# A nanobody against tetraacyldisaccharide 4'-kinase

The target was tetraacyldisaccharide 4'-kinase from Gammaproteobacteria, possibly just one domain of it, and the binder was a 125-residue nanobody. Nothing was tested at the bench, so all structures and binding effects here are computed.

Target sequence: MVGNLTAGGNGKTPVVVWLVEQLQQRGIRVGVVSRGYGGKAESYPLLLSADTTTAQAGDEPVLIYQRTDAPVAVSPVRSDAVKAILA

Starting nanobody: DVQLVESGGGLVNPGGSLRLSCAASGRDFSRLDIGWFRQAPGKEREFVVAISSRGGTRDAVSLEGRFTISRDNAKNTVYLQINSLRPEDTAVYYCASVIPIIDLGGEERFEVHYWGQGTLVTVSS

Here is the predicted structure of the unmutated complex.
């Protein structure tokens, strides 16, 4: 199993994509949450779909969703994004 | 919805073993990731071990390998084998359906979707 890896800061998207893919390859479902910097949705939390644009969610959440197909949600309030993933 | 029911708790001597069961009903068990947590008196609930829908496992490092998780999809059940029991293992043990969450601004955590009701394990001193 992959050890504890804290992802943070700018420029870490390739590491996050790699981590999500590693977990998925081992059969582990994983969700991704973000504040949504760089985007502006009409309402939050925003659970990403195939139609979600970078204008709505920001570049990083959209890239991760498109590359991994993992559930991704954005919200200025972290707990709301988590709830959207779990719903 | 998913319902999770723990069983197998009881009073046990130090050094003994117990096997806890978590029976799931409702939705398709084979797609659930299941974790075990415990709460000792006066302490916060803590993560013990988890097993993914595909059988991958992840445990808390501090437990020194004494806790082994397995699943039987035909019986919709997850098992927690606890060996070499110590008085410090006295706690209410909860199974839960879980999902790991990566926060792009921070840290990875397990989040709980459904909790079981808990089963008490008491290790005599």
């Amino acid at each position: 199993m992959v050890g504890n890896l804290t992802a943070g800061g700018n420029g870490k998207t390739p590491v996050v994509v790699w981590l999500v893919e590693q977990l998925q390859q081992r059969g582990i479902r994983v969700g991704v949450v973000s504040r949504g910097y760089g985007g502006k949705a009409e309402s939050y939390p925003l659970l990403l779909s195939a139609d979600t644009t970078t204008a709505q969610a920001g570049d990083e959440p959209v890239l991760i969703y498109q590359r991994t197909d993992a559930p991704v949600a954005v919200s200025p309030v972290r707990s709301d994004a988590v709830k959207a993933i779990l719903a | 919805d998913v319902q999770l029911v723990e069983s197998g708790g009881g009073l046990v001597n130090p050094g003994g073993s117990l096997r806890l069961s978590c029976a799931a009903s409702g939705r398709d068990f084979s797609r659930l990731d299941i974790g075990w947590f415990r709460q000792a008196p006066g302490k916060e609930r803590e993560f013990v071990v988890a097993i993914s829908s595909r059988g991958g496992t992840r445990d808390a490092v501090s437990l020194e390998g004494r806790f082994t998780i397995s699943r039987d999809n035909a019986k919709n059940t997850v098992y927690l084998q606890i060996n070499s029991l110590r008085p410090e293992d006295t706690a209410v043990y909860y199974c839960a359906s879980v999902i790991p969450i990566i926060d792009l601004g921070g840290e990875e955590r397990f989040e709980v979707h459904y909790w079981g009701q808990g089963t008490l394990v008491t290790v005599s001193s």

Numbering is sequential along each chain, rather than by an antibody scheme. In the starting model, binder CDR3 residues I99 to L104 lay along the target's V30–S34 strand, with P100, I102 and L104 making backbone hydrogen bonds to it. Binder D103 and E111 formed salt bridges with target R78, and binder H113 rested on target L86. In CDR2, S52 and R54 touched the target's G27–I28 loop. Each trial modified the incumbent, the best design so far.

## The CDR3 strand and its flanks

Trial 1 made R58H/I102R, and the predicted change in binding was a large decrease. Binder R58 in CDR2 had no stable contact, whereas I102 had packed against target L19 and V30. The variant could not be placed reliably. A charge in that hydrophobic patch may have been costly, though the two replacements were not separated.

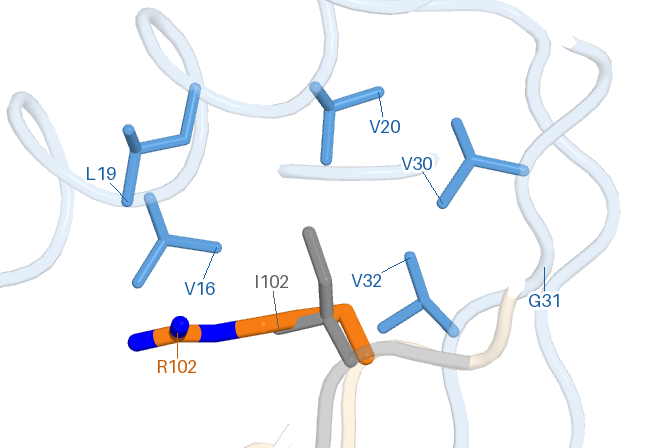
I102R beside target L19 and V30, with the old side chain gray, the new one orange and target residues blue. Here and below, any dashes link polar atoms that lie close in one sampled model; the text follows the consensus of the predictions, so the two can differ.

In trial 2, R31S/P100D/L104K/R109Q was classed by prediction as affinity-reducing, and its pose was uncertain. Binder R31 in CDR1 had only grazed target R29, and binder R109 had sat against the like-charged target R78. P100D and L104K put charges where nonpolar side chains had met target V30, V16 and I64, which may have outweighed any relief of repulsion.

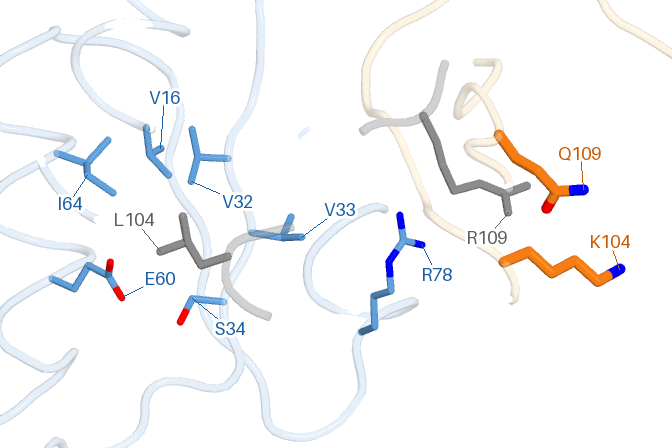
L104K/R109Q laid onto the earlier pose, near target V16, E60, I64 and R78.

Once S52W/G106E was made in trial 3, the modelled interaction was undermined. The small binder S52 had fitted against target I28, while G106 had no lasting contact. With no dependable pose, crowding by tryptophan and the loss of a flexible glycine both remained possible causes.

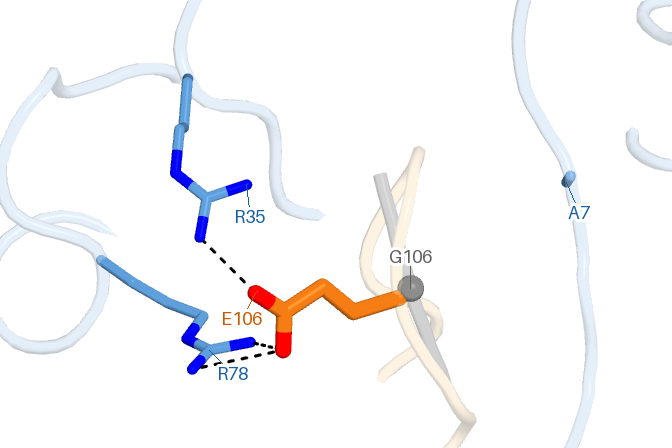
G106E with target A7, R35 and R78.

Predicted affinity after R58A/I102L, trial 4, was reduced, and no clear binding position emerged. Leucine kept the hydrophobic character that had met target L19 and V30, but lacks the beta branching that favors strands. Binder R58 might also have mattered indirectly.

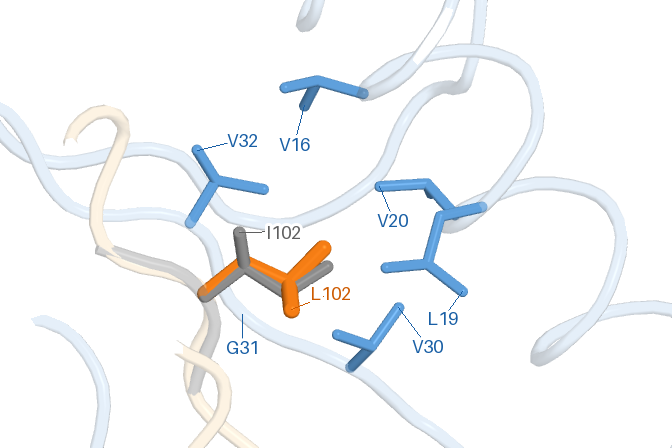
I102L near target L19, V20 and V30.

The I99P/L104H/G106Q/E111D variant of trial 5 was dropped, being predicted to bind far worse, with no settled pose. Proline could have distorted the binder where I99 met target R29, V30 and L86. The other replacements made position 104 more polar, removed the glycine at 106 and shortened the acid facing target R78.

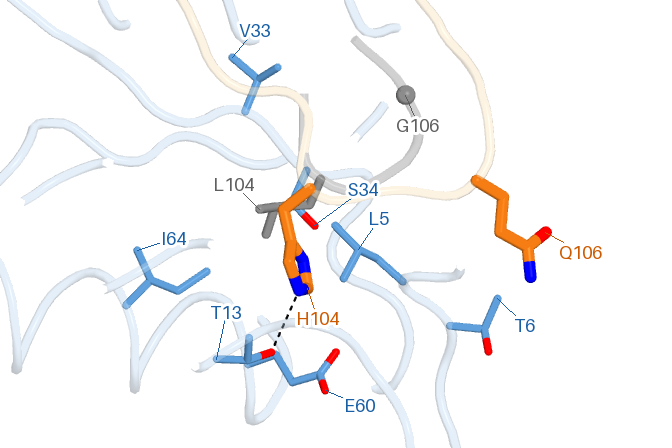
L104H/G106Q near target V33, S34, E60 and I64.

## CDR2 and the rest of the CDR3 loop

For S52D alone, trial 6, the computed change in binding was a decrease. Aspartate still lay against target I28, but binder I99 lost its packing on target V30. A carboxylate probably suited that hydrophobic neighbor less well than a small neutral side chain.

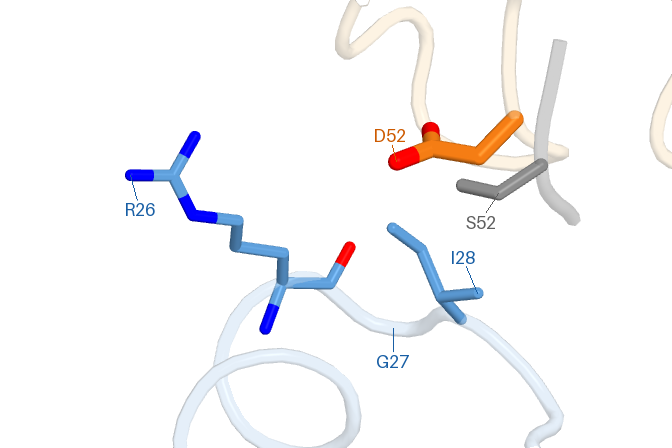
S52D beside target R26, G27 and I28.

Trial 7, E107D, was classed as roughly affinity-neutral in the model, and the incumbent stayed. Neither acid held a contact with the target. Binder I99 again came off target V30, so that loss alone probably did not explain trial 6.

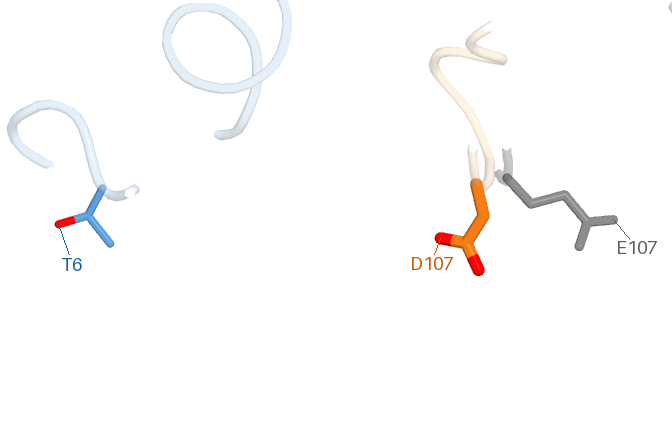
E107D with target T6.

With I102V/L104G/G106N/R109L in place in trial 8, the predicted interaction was severely undermined and the pose became unreliable. Glycine removed the binder side chain that had reached target V16, V32, E60 and I64, and valine shortened the one on target L19. The replacements at 106 and beside target R78 further blurred the cause.

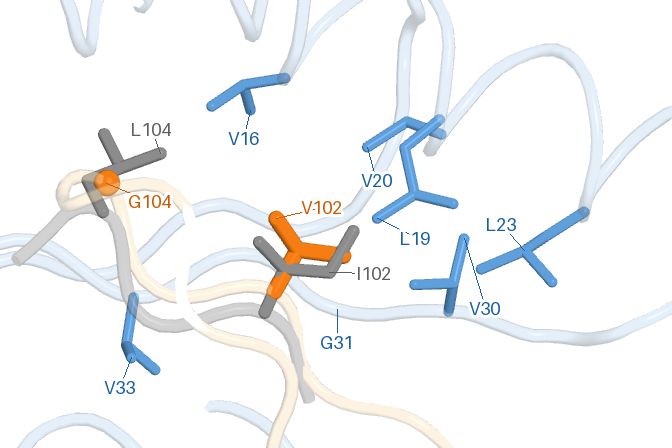
I102V/L104G near target V16, L19, V30 and V33.

Expected affinity after R54L/P100D/L104H/G105Y, trial 9, was greatly reduced, with no trustworthy placement. Binder R54 had touched target G27, and G105 had no regular partner. As in trial 2, positions 100 and 104 both turned more polar, a plausible liability against a largely nonpolar surface.

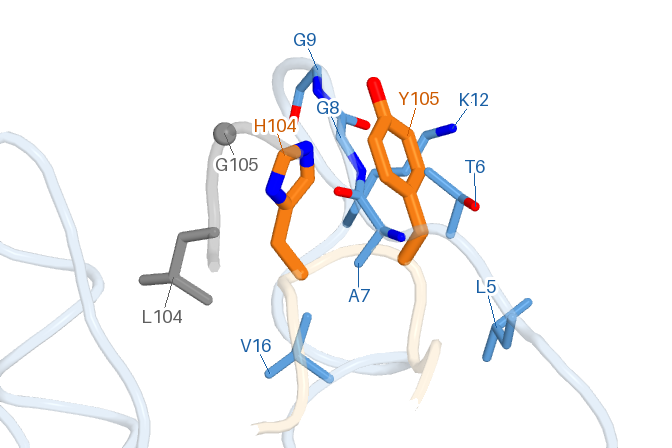
L104H/G105Y laid onto the earlier pose, near target T6, K12 and V16.

The E111D variant of trial 10 was set aside as a weaker predicted binder, and it lacked a convincing pose. Binder E111 had paired with target R78 while packing on V82. Aspartate keeps the charge but is one methylene shorter, which suggested that reach mattered.

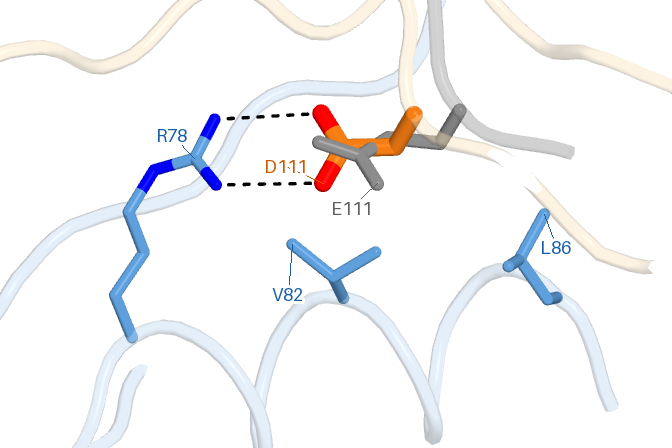
E111D with target R78, V82 and L86.

For S53A/R54K/L104F/G106D in trial 11, the predicted change in binding was negligible, and the incumbent was retained. Binder F104 kept the backbone bond to target V33 and the packing on S34, E60 and I64, but lost V16, V32 and P61. Binder A53 and K54 drew back from target G27, D106 brushed target K12, and I102 gained target V20. An aromatic residue at 104 therefore seemed tolerable in this company.

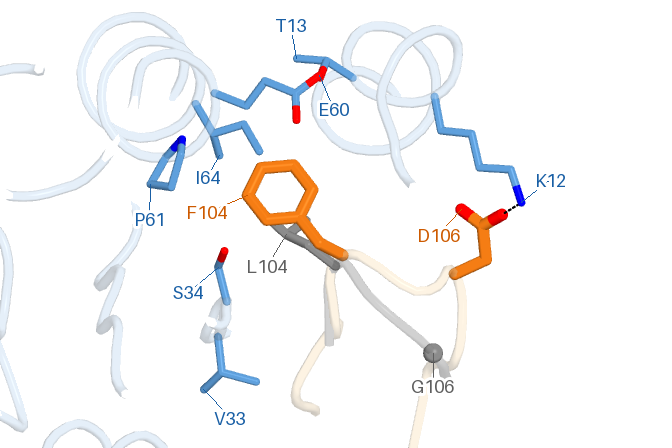
L104F/G106D near target K12, S34, E60 and I64.

## Around target R29

Trial 12, I99V/P100L, was predicted to be affinity-enhancing and became the incumbent. Binder V99 kept the contacts with target R29, V30 and L86. L100 packed on target L23 and I28 and added a backbone bond with R29 to the one with G31. Unlike proline, leucine has an amide hydrogen to donate, which may have extended the strand pairing, although neither replacement was tried alone. Binder D33 in CDR1 also gained a hydrogen bond to the target R29 backbone.

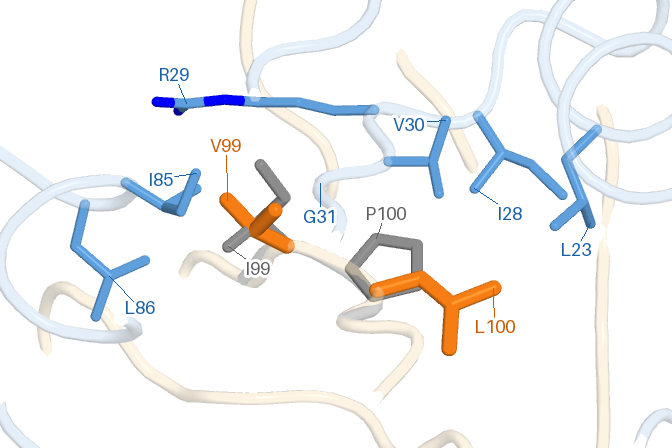
I99V/P100L against target L23, I28, R29, V30 and L86.

Once H113E was added in trial 13, the computed interaction was strengthened, and this design took over. Binder H113 had packed on target L86 and bonded to its backbone, whereas glutamate formed a salt bridge with target R29. As this was the only replacement, the charge pair was likely worth more than the contacts surrendered.

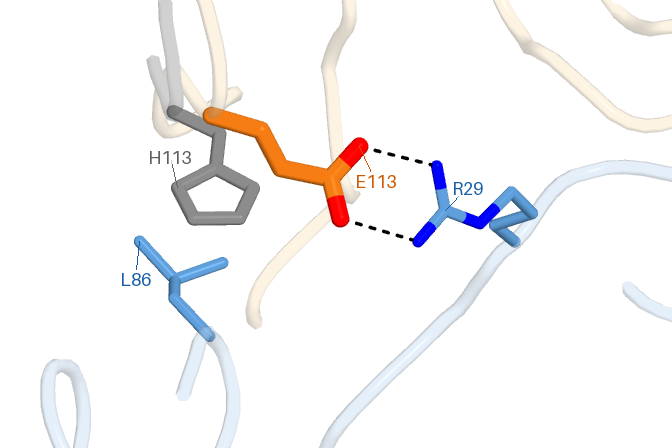
H113E with target R29 and L86.

Modelled affinity after V98F/I102L, trial 14, was sharply reduced. Binder V98 had skimmed target R29, and phenylalanine only skimmed I28 and R29. L102 kept the packing and backbone bonds of isoleucine, and binder R58 moved away from the like-charged target R26. These contacts did not explain the loss.

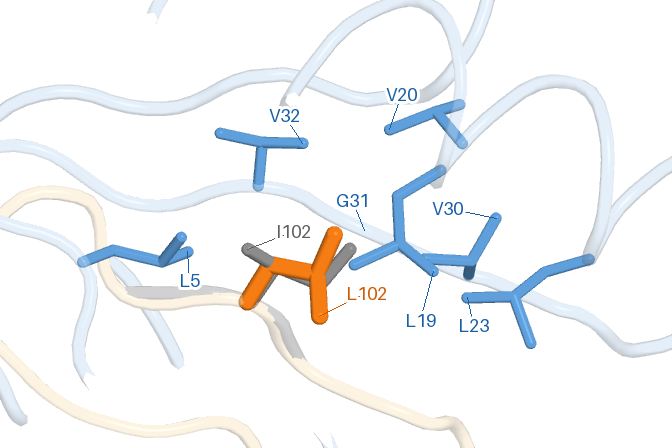
I102L near target L19, V30 and G31.

## The target's R26–I28 turn and adjoining strand

The R54L/G56V/I102V/L104M variant of trial 15 was kept as the new incumbent, predicted to bind better. In CDR2, L54 gave up the bond arginine had by then made to the target Q25 backbone, but L54 and V56 both packed on target R26. Binder S53 gained a bond to the target G27 backbone, and R58 was no longer close to target R26.

In CDR3, V102 kept its backbone bonds but lost its packing on target L19 and V30, while binder E108 picked up L19. M104 held target S34, E60 and I64 but lost V16, V32 and the V33 backbone bond. Binder D103 lost its V33 packing and R78 salt bridge on the target. The closer CDR2 fit may have outweighed these losses, though no single replacement could be credited.

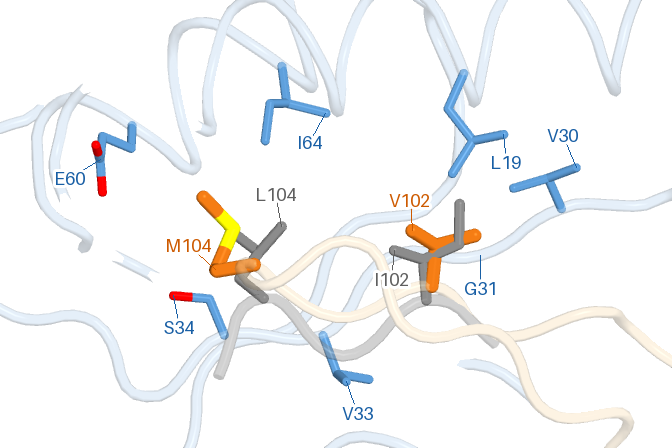
I102V/L104M near target G31, V33, S34, E60 and I64.

For V98F alone, trial 16, the expected change in binding was a decrease. Binder F98 gained a backbone hydrogen bond to target R29, but L54 lost its packing on target R26. The ring may have been too bulky here, which would also fit trial 14.

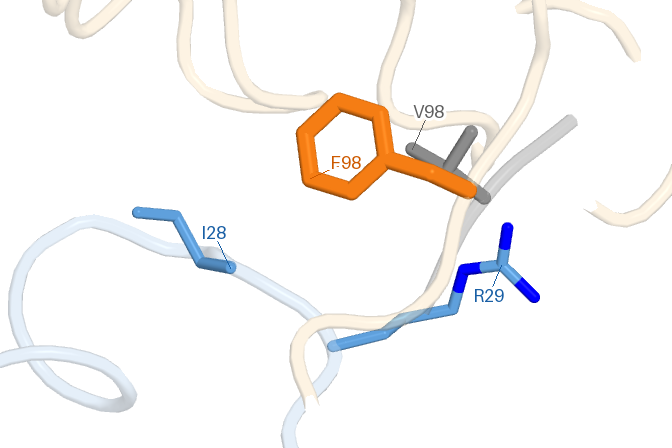
V98F beside target I28 and R29.

Trial 17, V98A/V99G/I101Q/D103R, was classed by prediction as strongly affinity-reducing and gave no reliable pose. Binder V99 had packed on target R29, V30 and L86, and I101 on target G31, V33, V82 and I85, while positions 98 and 103 made only light contact. Losing three consecutive beta-branched residues plausibly weakened both strand and packing, and arginine may have been repelled by target R78.

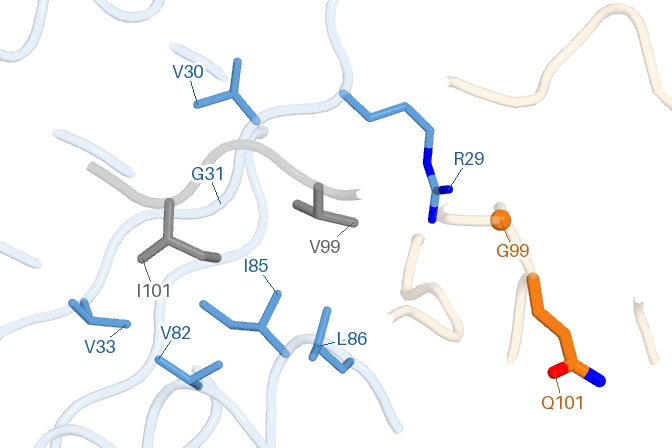
V99G/I101Q laid onto the earlier pose, near target V30, V33, I85 and L86.

After S52R/E113D was made in trial 18, the modelled interaction was badly undermined. Binder S52 had bonded to the target R26 backbone and packed on I28, but arginine held no contact. D113 lost the salt bridge with target R29 and merely grazed L86. Binder D33 and S53 also lost their bonds to the target backbone. Excess bulk at 52 and short reach at 113 could both have contributed.

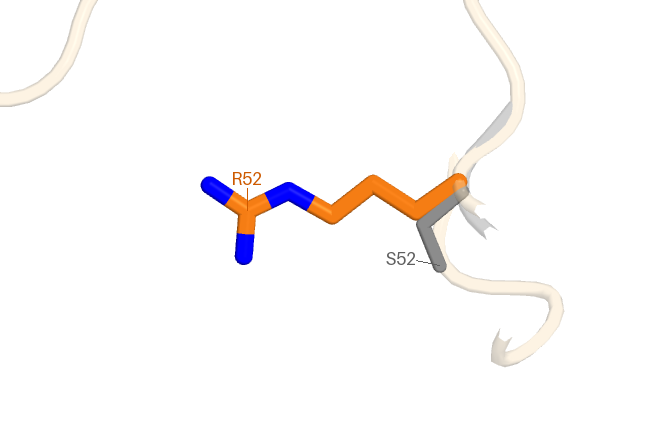
S52R with the old binder laid onto the new pose, where no target residue is close enough to draw.

Predicted affinity after S52D/V56Q, trial 19, was much reduced. Binder D52 stayed on target I28 but lost the bond to the R26 backbone, and Q56 traded packing on target R26 for a hydrogen bond. Binder R58 again approached that arginine, and D33 lost its packing on target I28 and R29. As in trial 6, aspartate seemed a poor substitute for the serine hydroxyl.

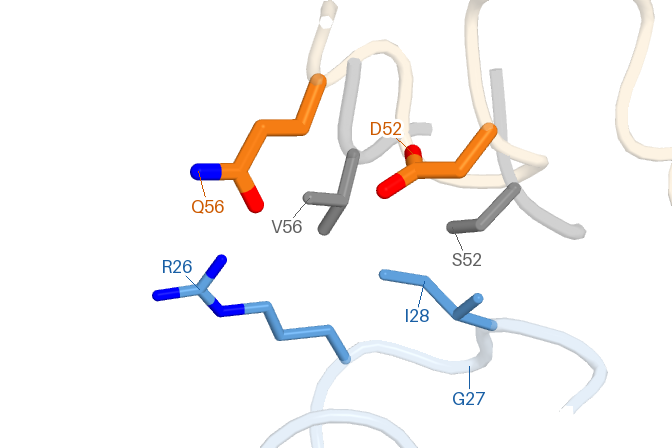
S52D/V56Q beside target R26, G27 and I28.

## What this target wants

The best design came from trial 15 and carried R54L/G56V/I99V/P100L/I102V/L104M/H113E. Its interface was modelled with confidence, and it was predicted to bind far better than the start.

Final nanobody: DVQLVESGGGLVNPGGSLRLSCAASGRDFSRLDIGWFRQAPGKEREFVVAISSLGVTRDAVSLEGRFTISRDNAKNTVYLQINSLRPEDTAVYYCASVVLIVDMGGEERFEVEYWGQGTLVTVSS

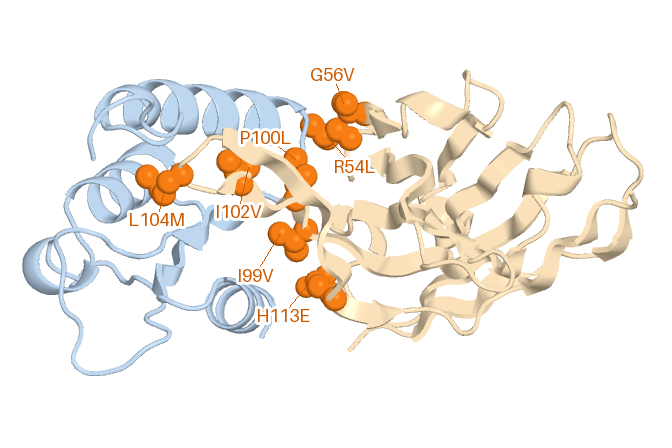
The final complex, with the target pale blue, the binder pale orange and side chains that differ from the start as orange spheres.

The predictions favored a hydrophobic CDR3 strand paired with the backbone of target R29, G31 and V33. That meant beta-branched residues at binder positions 99, 101 and 102, leucine at 100 against target L23 and I28, and a sizeable nonpolar side chain at 104 toward target I64. They favored glutamates at binder 111 and 113, long enough to reach target R78 and R29. Along the target's R26–R29 stretch, the preferred design had serines at binder 52 and 53, nonpolar residues at 54 and 56, and D33 bonding to the backbone.

The clearest things to avoid, each tested alone, were aspartate at binder 52 or 111 and phenylalanine at 98. Bulk at 52, aspartate at 113, leucine at 102, and polar residues or glycine at 99–102 and 104 also accompanied weaker predicted binding, but only in combination with other replacements.